User: The target is a bacterial cupin type-2 domain-containing protein.

Target sequence: MKTITTLLLSLFSLLVYSQEFVGEFNKVRPDSAFENIHIHQISTNPNSTTFAIWVKNKVKIHKHVNHVEHIYITQGEGRFQLGSTTYHIEPGDLIIVPEDTWHGVSVTSDVPLRVISIQTPEFNGIDRIFKD

Starting minibinder: MSAAEREYRARSREIIRQLSDEAAEVLAERLADAFGTTPDGDPEEQIAGYLSDPEGFLAVLQDIIFNGDDKFSNKDDNLLVRLAQRVVALRKAQ

Predicted starting complex, target first:
Amino acid sequence: MKTITTLLLSLFSLLVYSQEFVGEFNKVRPDSAFENIHIHQISTNPNSTTFAIWVKNKVKIHKHVNHVEHIYITQGEGRFQLGSTTYHIEPGDLIIVPEDTWHGVSVTSDVPLRVISIQTPEFNGIDRIFKD
Amino acid sequence: MSAAEREYRARSREIIRQLSDEAAEVLAERLADAFGTTPDGDPEEQIAGYLSDPEGFLAVLQDIIFNGDDKFSNKDDNLLVRLAQRVVALRKAQ
């Protein structure tokens, strides 16, 4: 008795290959006309959800109680509020929004703000509270 | 109807009653447009009528909440999120 099964390691070593990556993010475009905010979901799984987001004017102050949000700026400029501090943001900037933290942005550039947003864990849009 | 469905409808109606008149009119119009119907009468009762299709109702709520094209107050936006949460709760109970 007692056969140690090593088979499970090889069966569950399935790697998620990056072939679902779009490639050049700067070539990603909104899939419809929009007035202020357009959100395109790139991928989702239990560990994370990735969006491309375009903003023409502003994102109202809100928070995610149970999600951390990583925001990478690829186009445009703005003023980003994180907690009680406001930052100038521009392409190449990375913002880490901790759980339960008020944040928002006002766009200052003529071109829309375009960002990669990664929420952890999986995000379905419902963990959101607007400042009342 | 199941206990989960009764709770879903009761909790959702409580939230709908708290919407401002302006937000209720906009939500009723967006729902009517999405479902291909004509809005008529009291927006609160019209909105409640769409609770019978929870997934279609959720899709409209998510579009409003995510795309941000309607200019609701923060209180009304929070109520829309709470409505979406009722649909997800119903989904999990089934």

How does this design sit on the target?

Expert: It uses helix 4, helix 5 and the loop between them. Binder Phe66 rests against target Ile39, Gly125 and Arg128. Binder Asn74, Asp77 and Asn78 gather around target Phe130, with Asp77 forming a salt bridge to target Lys60. Further along, helix 5 covers target Ile126. All structures and outcomes here come from computational prediction, so real binding may differ.

User: In the first trial, does the binder substitution N78W leave binding intact?

Expert: No, it severely impairs predicted binding. Asn78 lies against target Phe130 and hydrogen-bonds to its backbone. Tryptophan probably cannot reproduce that arrangement, though the variant has no reliable placement to inspect.

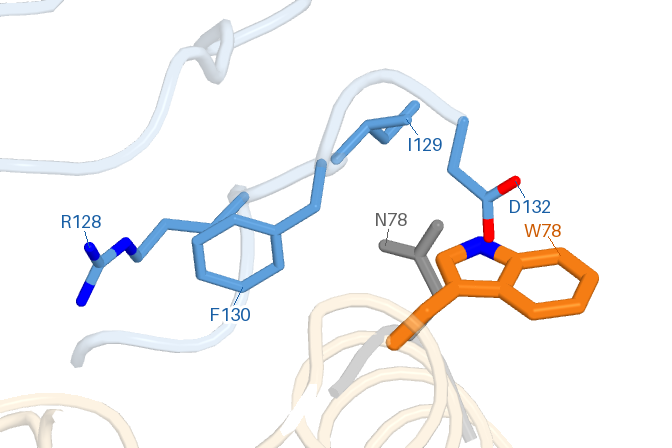
N78W, with the old side chain gray, the new one orange, and target Arg128, Ile129, Phe130 and Asp132 blue. Here and below, any dashes link polar atoms that lie close in one sampled model; the text follows the consensus of the predictions, so the two can differ.

User: Does N78Y retain less affinity than the parent sequence?

Expert: Yes, far less is predicted, again without a dependable pose. Both aromatics fail, suggesting that this site needs a small hydrogen-bonding side chain.

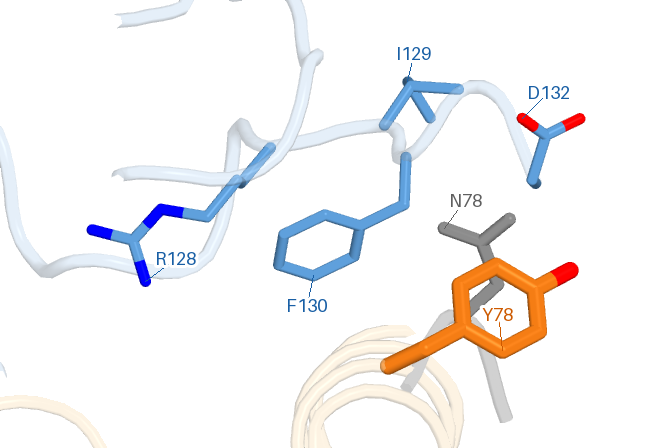
N78Y beside target Arg128, Ile129, Phe130 and Asp132.

User: Is S73I harmful or helpful to the complex?

Expert: Very harmful in the prediction, which cannot settle the binder's position. Ser73 only grazes target Lys60, so its contacts do not explain this. A bulky, branched residue may distort the binder's loop.

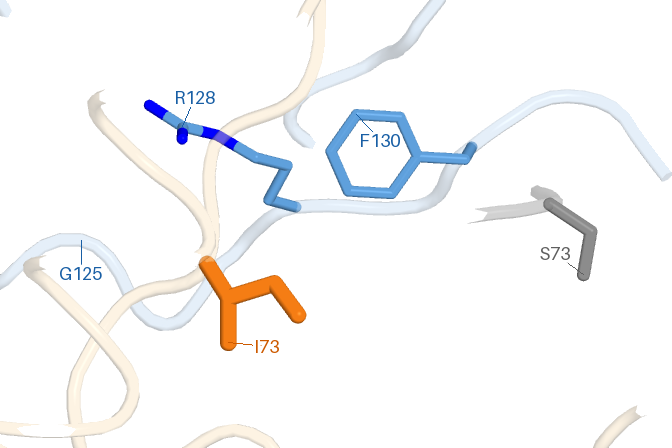
S73I overlaid on the earlier design's pose, with target Gly125, Arg128 and Phe130.

User: Does D77W hold the target more tightly?

Expert: Seemingly not; its modelled grip loosens greatly, and its placement is uncertain. Tryptophan cannot keep the salt bridge to target Lys60 and may be too large beside target Phe130.

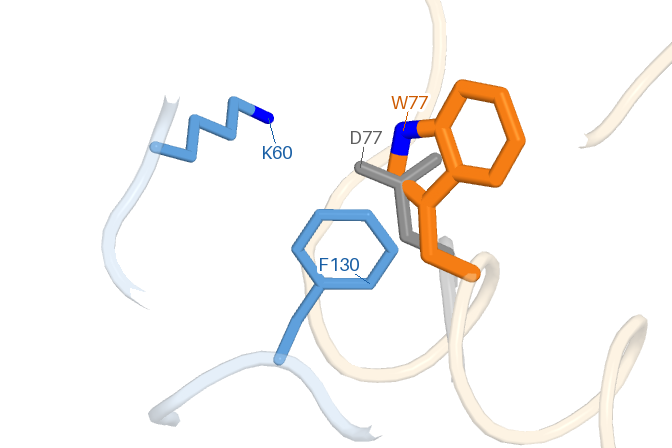
D77W with target Lys60 and Phe130.

User: Does binding survive N67L?

Expert: Yes, predicted binding is essentially untouched. Asn67, on helix 4, brushes target Ile37, His38 and Ile39, while leucine brushes only Ile37. Elsewhere, binder Phe66 reaches target Phe51 and binder Val88 leaves target Ile126, with no net benefit.

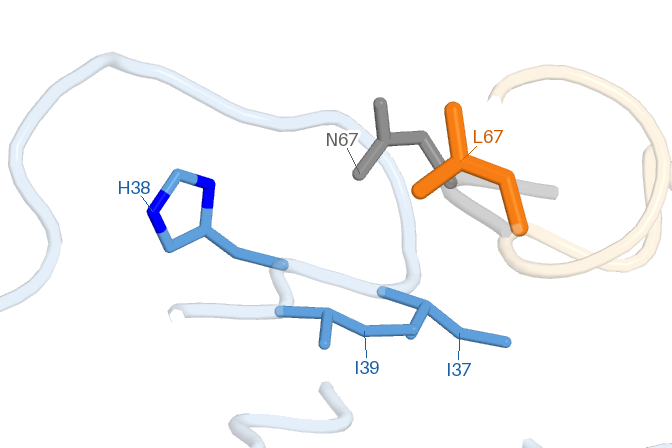
N67L with target Ile37, His38 and Ile39.

User: Does F66W cost any affinity?

Expert: No, computed affinity stays about the same. Tryptophan keeps target Ile39 and Gly125 and trades Arg128 for Phe51, so the larger ring appears to fit without adding anything.

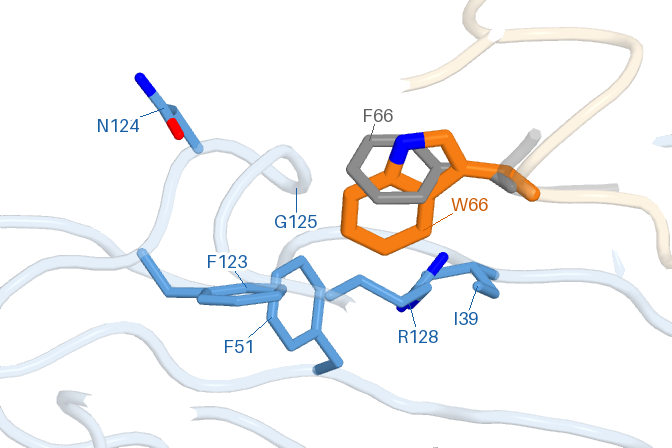
F66W among target Ile39, Phe51, Gly125 and Arg128.

User: Does F66T help or harm?

Expert: Neither; it is predicted to be roughly neutral. Threonine keeps only the contact with target Ile39, suggesting that phenylalanine gains little from its wider reach.

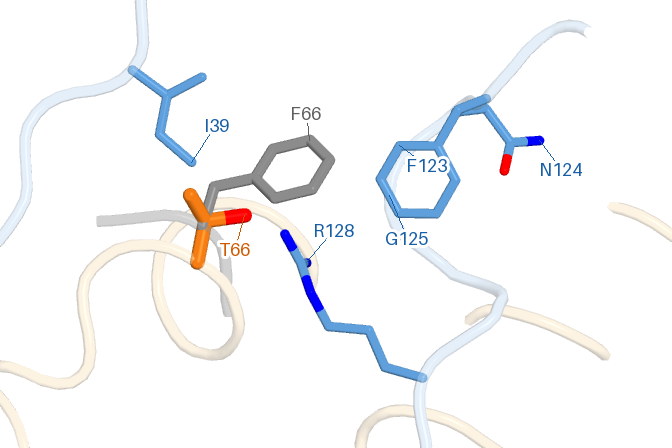
F66T near target Ile39, Gly125 and Arg128.

User: Does A84V tighten the hold?

Expert: Seemingly not; the predicted grip loosens. Ala84 sits against target Ile126, which valine hardly touches. Binder Gln62 also loses its hydrogen bond to the backbone of target Asn124, and binder Phe66 leaves target Gly125. The extra bulk may nudge the binder out of position.

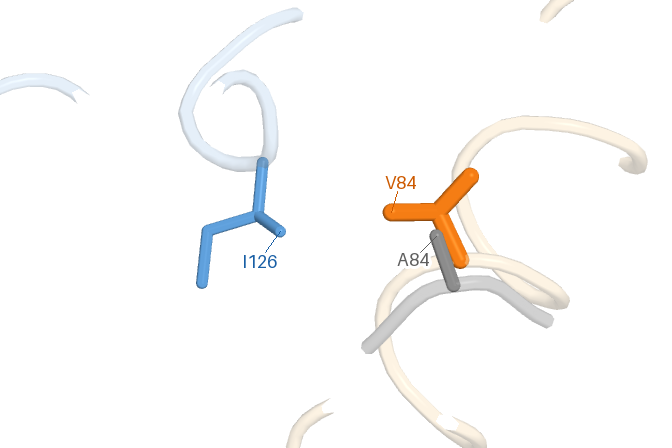
A84V beside target Ile126.

User: Does Q85I leave binding intact?

Expert: Yes, it is expected to be essentially unchanged. Isoleucine still lies against target Ile126 but gives up glutamine's hydrogen bond to that residue's backbone. The bond seems dispensable, or nonpolar contact compensates for it.

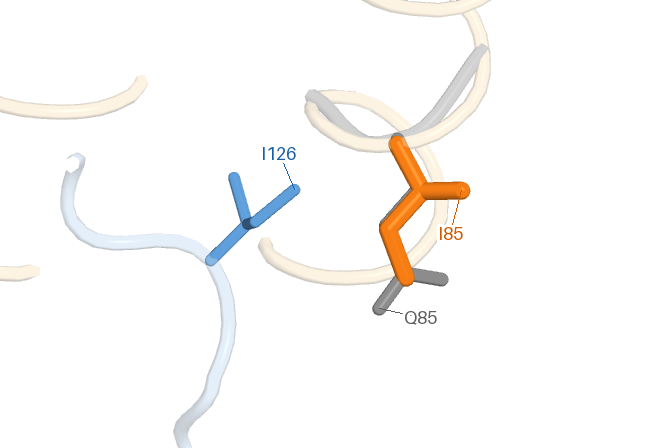
Q85I with target Ile126, the old binder overlaid on the new pose.

User: Does N67K retain less affinity than the parent sequence?

Expert: No, predicted affinity is similar. Asparagine's glancing contacts with target Ile37, His38 and Ile39 disappear, and lysine finds no lasting partner in this variant.

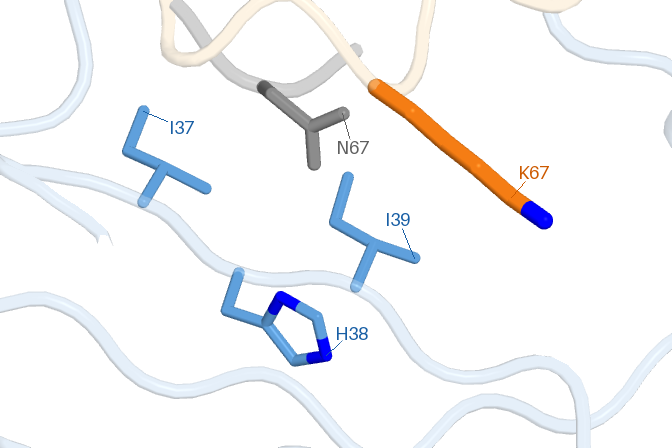
N67K near target Ile37, His38 and Ile39.

User: Is F72E harmful or helpful?

Expert: Harmful to the modelled complex. The backbone of loop residue Phe72 hydrogen-bonds to target Lys60, whereas glutamate only skims it, despite their opposite charges. The ring may help hold the loop in a shape that allows the bond.

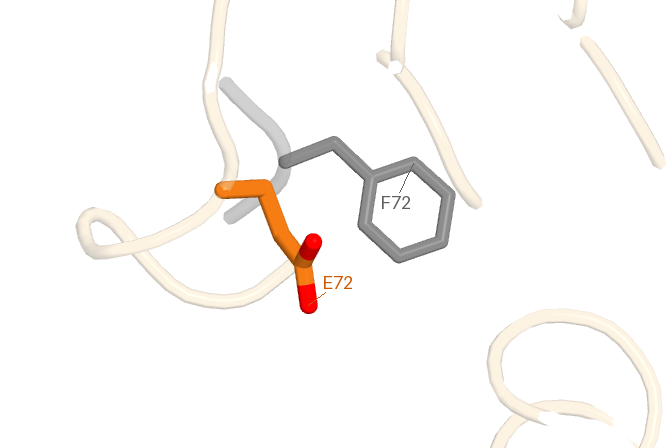
F72E, with no target residue close enough to draw.

User: Does F66M hold on more tightly?

Expert: Seemingly yes; predicted binding improves. Methionine keeps target Ile39 and Gly125 and exchanges Arg128 for Phe51, while binder Gln85 and Val88 stop packing against target Ile126. Tryptophan reaches the same partners without benefit, so the gain may reflect how a flexible side chain fits this hydrophobic patch. This variant replaces the starting design as the parent sequence.

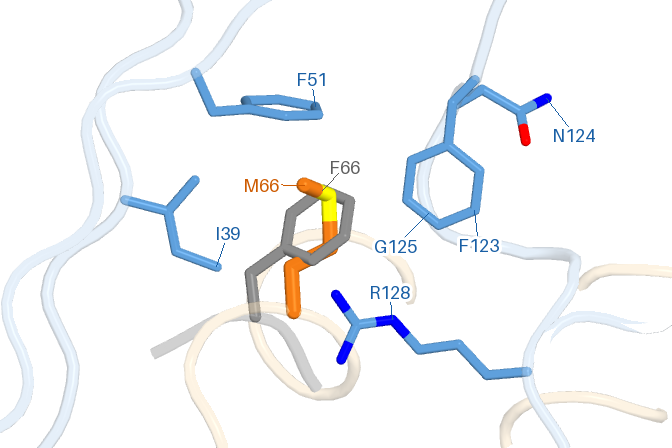
F66M among target Ile39, Phe51, Gly125 and Arg128.

User: Does binding withstand V81F in the next trial?

Expert: No, computed binding deteriorates sharply, and no trustworthy pose emerges. In the starting design, Val81 on helix 5 meets target Ile126, where a phenyl ring probably lacks room.

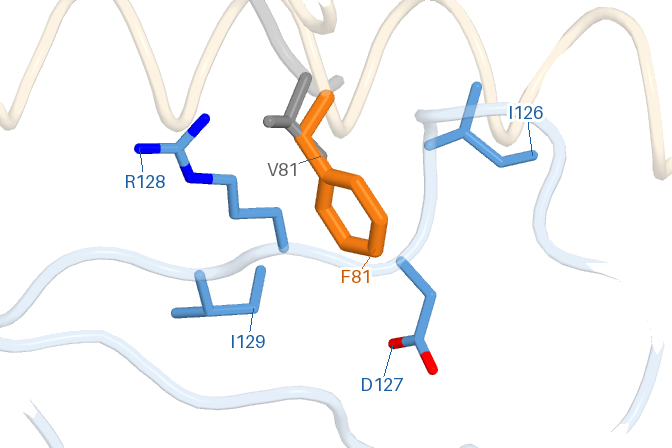
V81F with target Ile126, Asp127, Arg128 and Ile129.

User: Does the D77L variant retain less affinity?

Expert: No, it is predicted to hold more. Leucine replaces the salt bridge with packing against target Lys60 and stays against Phe130, while binder Ile65 gains contact with target Arg128. Lysine's hydrocarbon stem and the neighboring ring plausibly suit a medium-sized nonpolar residue. D77L joins F66M in the parent sequence.

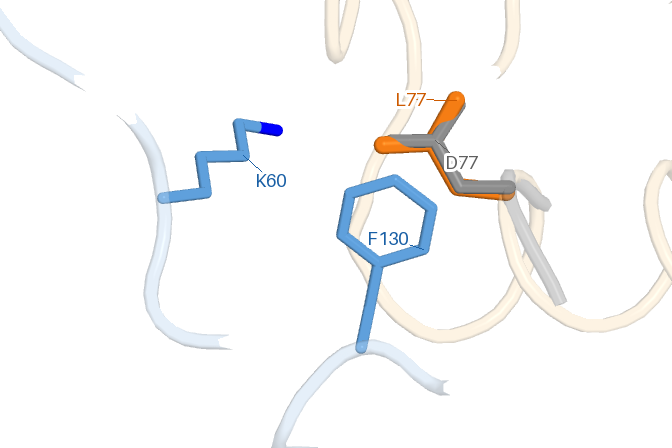
D77L with target Lys60 and Phe130.

User: Is D40S helpful or harmful?

Expert: Neither, according to the prediction. This loop position lies outside the interface, and neither aspartate nor serine steadily engages the target.

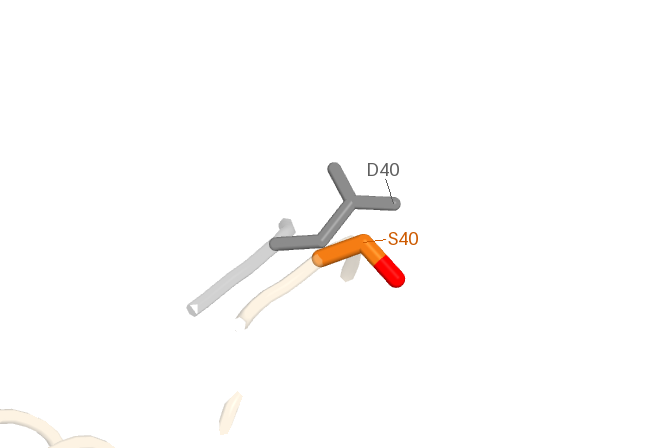
D40S, with no target residue near enough to show.

User: Does N67K tighten the grip of the current parent sequence?

Expert: Seemingly yes; the modelled grip strengthens. Lysine now rests against target Ile37, presumably through its long stem, where asparagine makes only fleeting contact. The same substitution is neutral in the starting design, so its value appears to depend on F66M, D77L or both. It is carried forward.

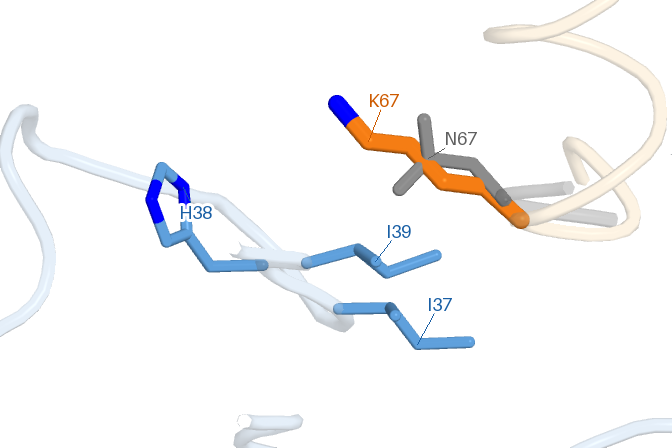
N67K beside target Ile37, His38 and Ile39.

User: Does L77E leave binding intact?

Expert: No, it greatly impairs predicted binding. Glutamate keeps target Phe130 but loses the packing against Lys60 and forms no salt bridge in return. A new backbone hydrogen bond from binder Ile65 to target Arg128 does not rescue it. An unpaired charge beside the aromatic ring is probably costly.

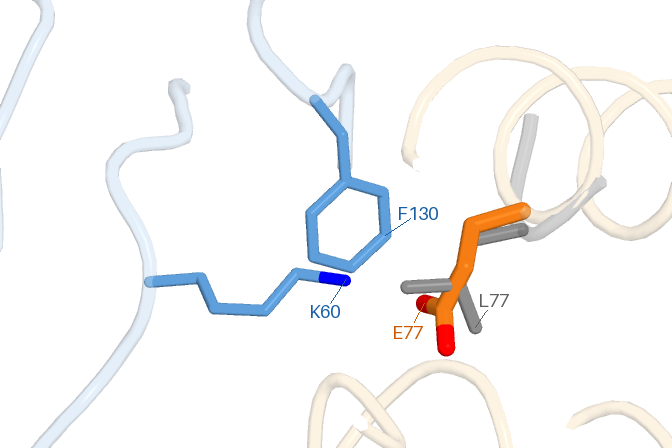
L77E with target Lys60 and Phe130.

User: Does Q46R lower affinity?

Expert: No, expected affinity stays about the same. Neither glutamine nor arginine at this helix 3 position makes lasting contact with the target, and the parent sequence is unchanged.

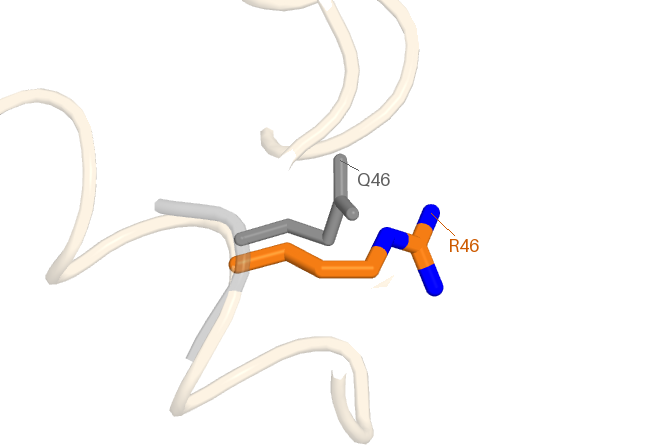
Q46R, with no target residue close enough to appear.

User: Which design is best overall?

Expert: The one combining F66M, D77L and N67K. It is predicted to bind far better than the start, with a confidently modelled interface.

Its sequence: MSAAEREYRARSREIIRQLSDEAAEVLAERLADAFGTTPDGDPEEQIAGYLSDPEGFLAVLQDIIMKGDDKFSNKDLNLLVRLAQRVVALRKAQ

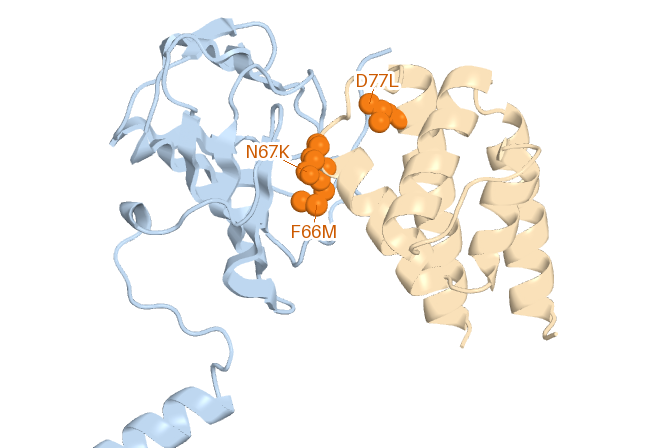
The whole final complex, with the target pale blue, the binder pale orange and the side chains that differ from the start as orange spheres.

User: What does this target want from a binder?

Expert: The predictions favor moderately sized nonpolar side chains at two sites: Met66 against target Ile39, Phe51 and Gly125, and Leu77 against target Lys60 and Phe130. With those present, they also favor the long Lys67 against target Ile37.

Hydrogen bonds accompany this packing. Binder Gln62, Asn74 and Asn78 reach the target backbone at Asn124, Lys131 and Phe130 respectively, though of these binder residues only Asn78 is tested. The predictions also favor keeping Phe72 and Ser73 in the binder's loop, and compact Val81 and Ala84 on helix 5.

On the binder, they argue against large aromatics at 77, 78 and 81, branched bulk at 73 and 84, and glutamate at 72 or 77, even with the target's positive Lys60 close by.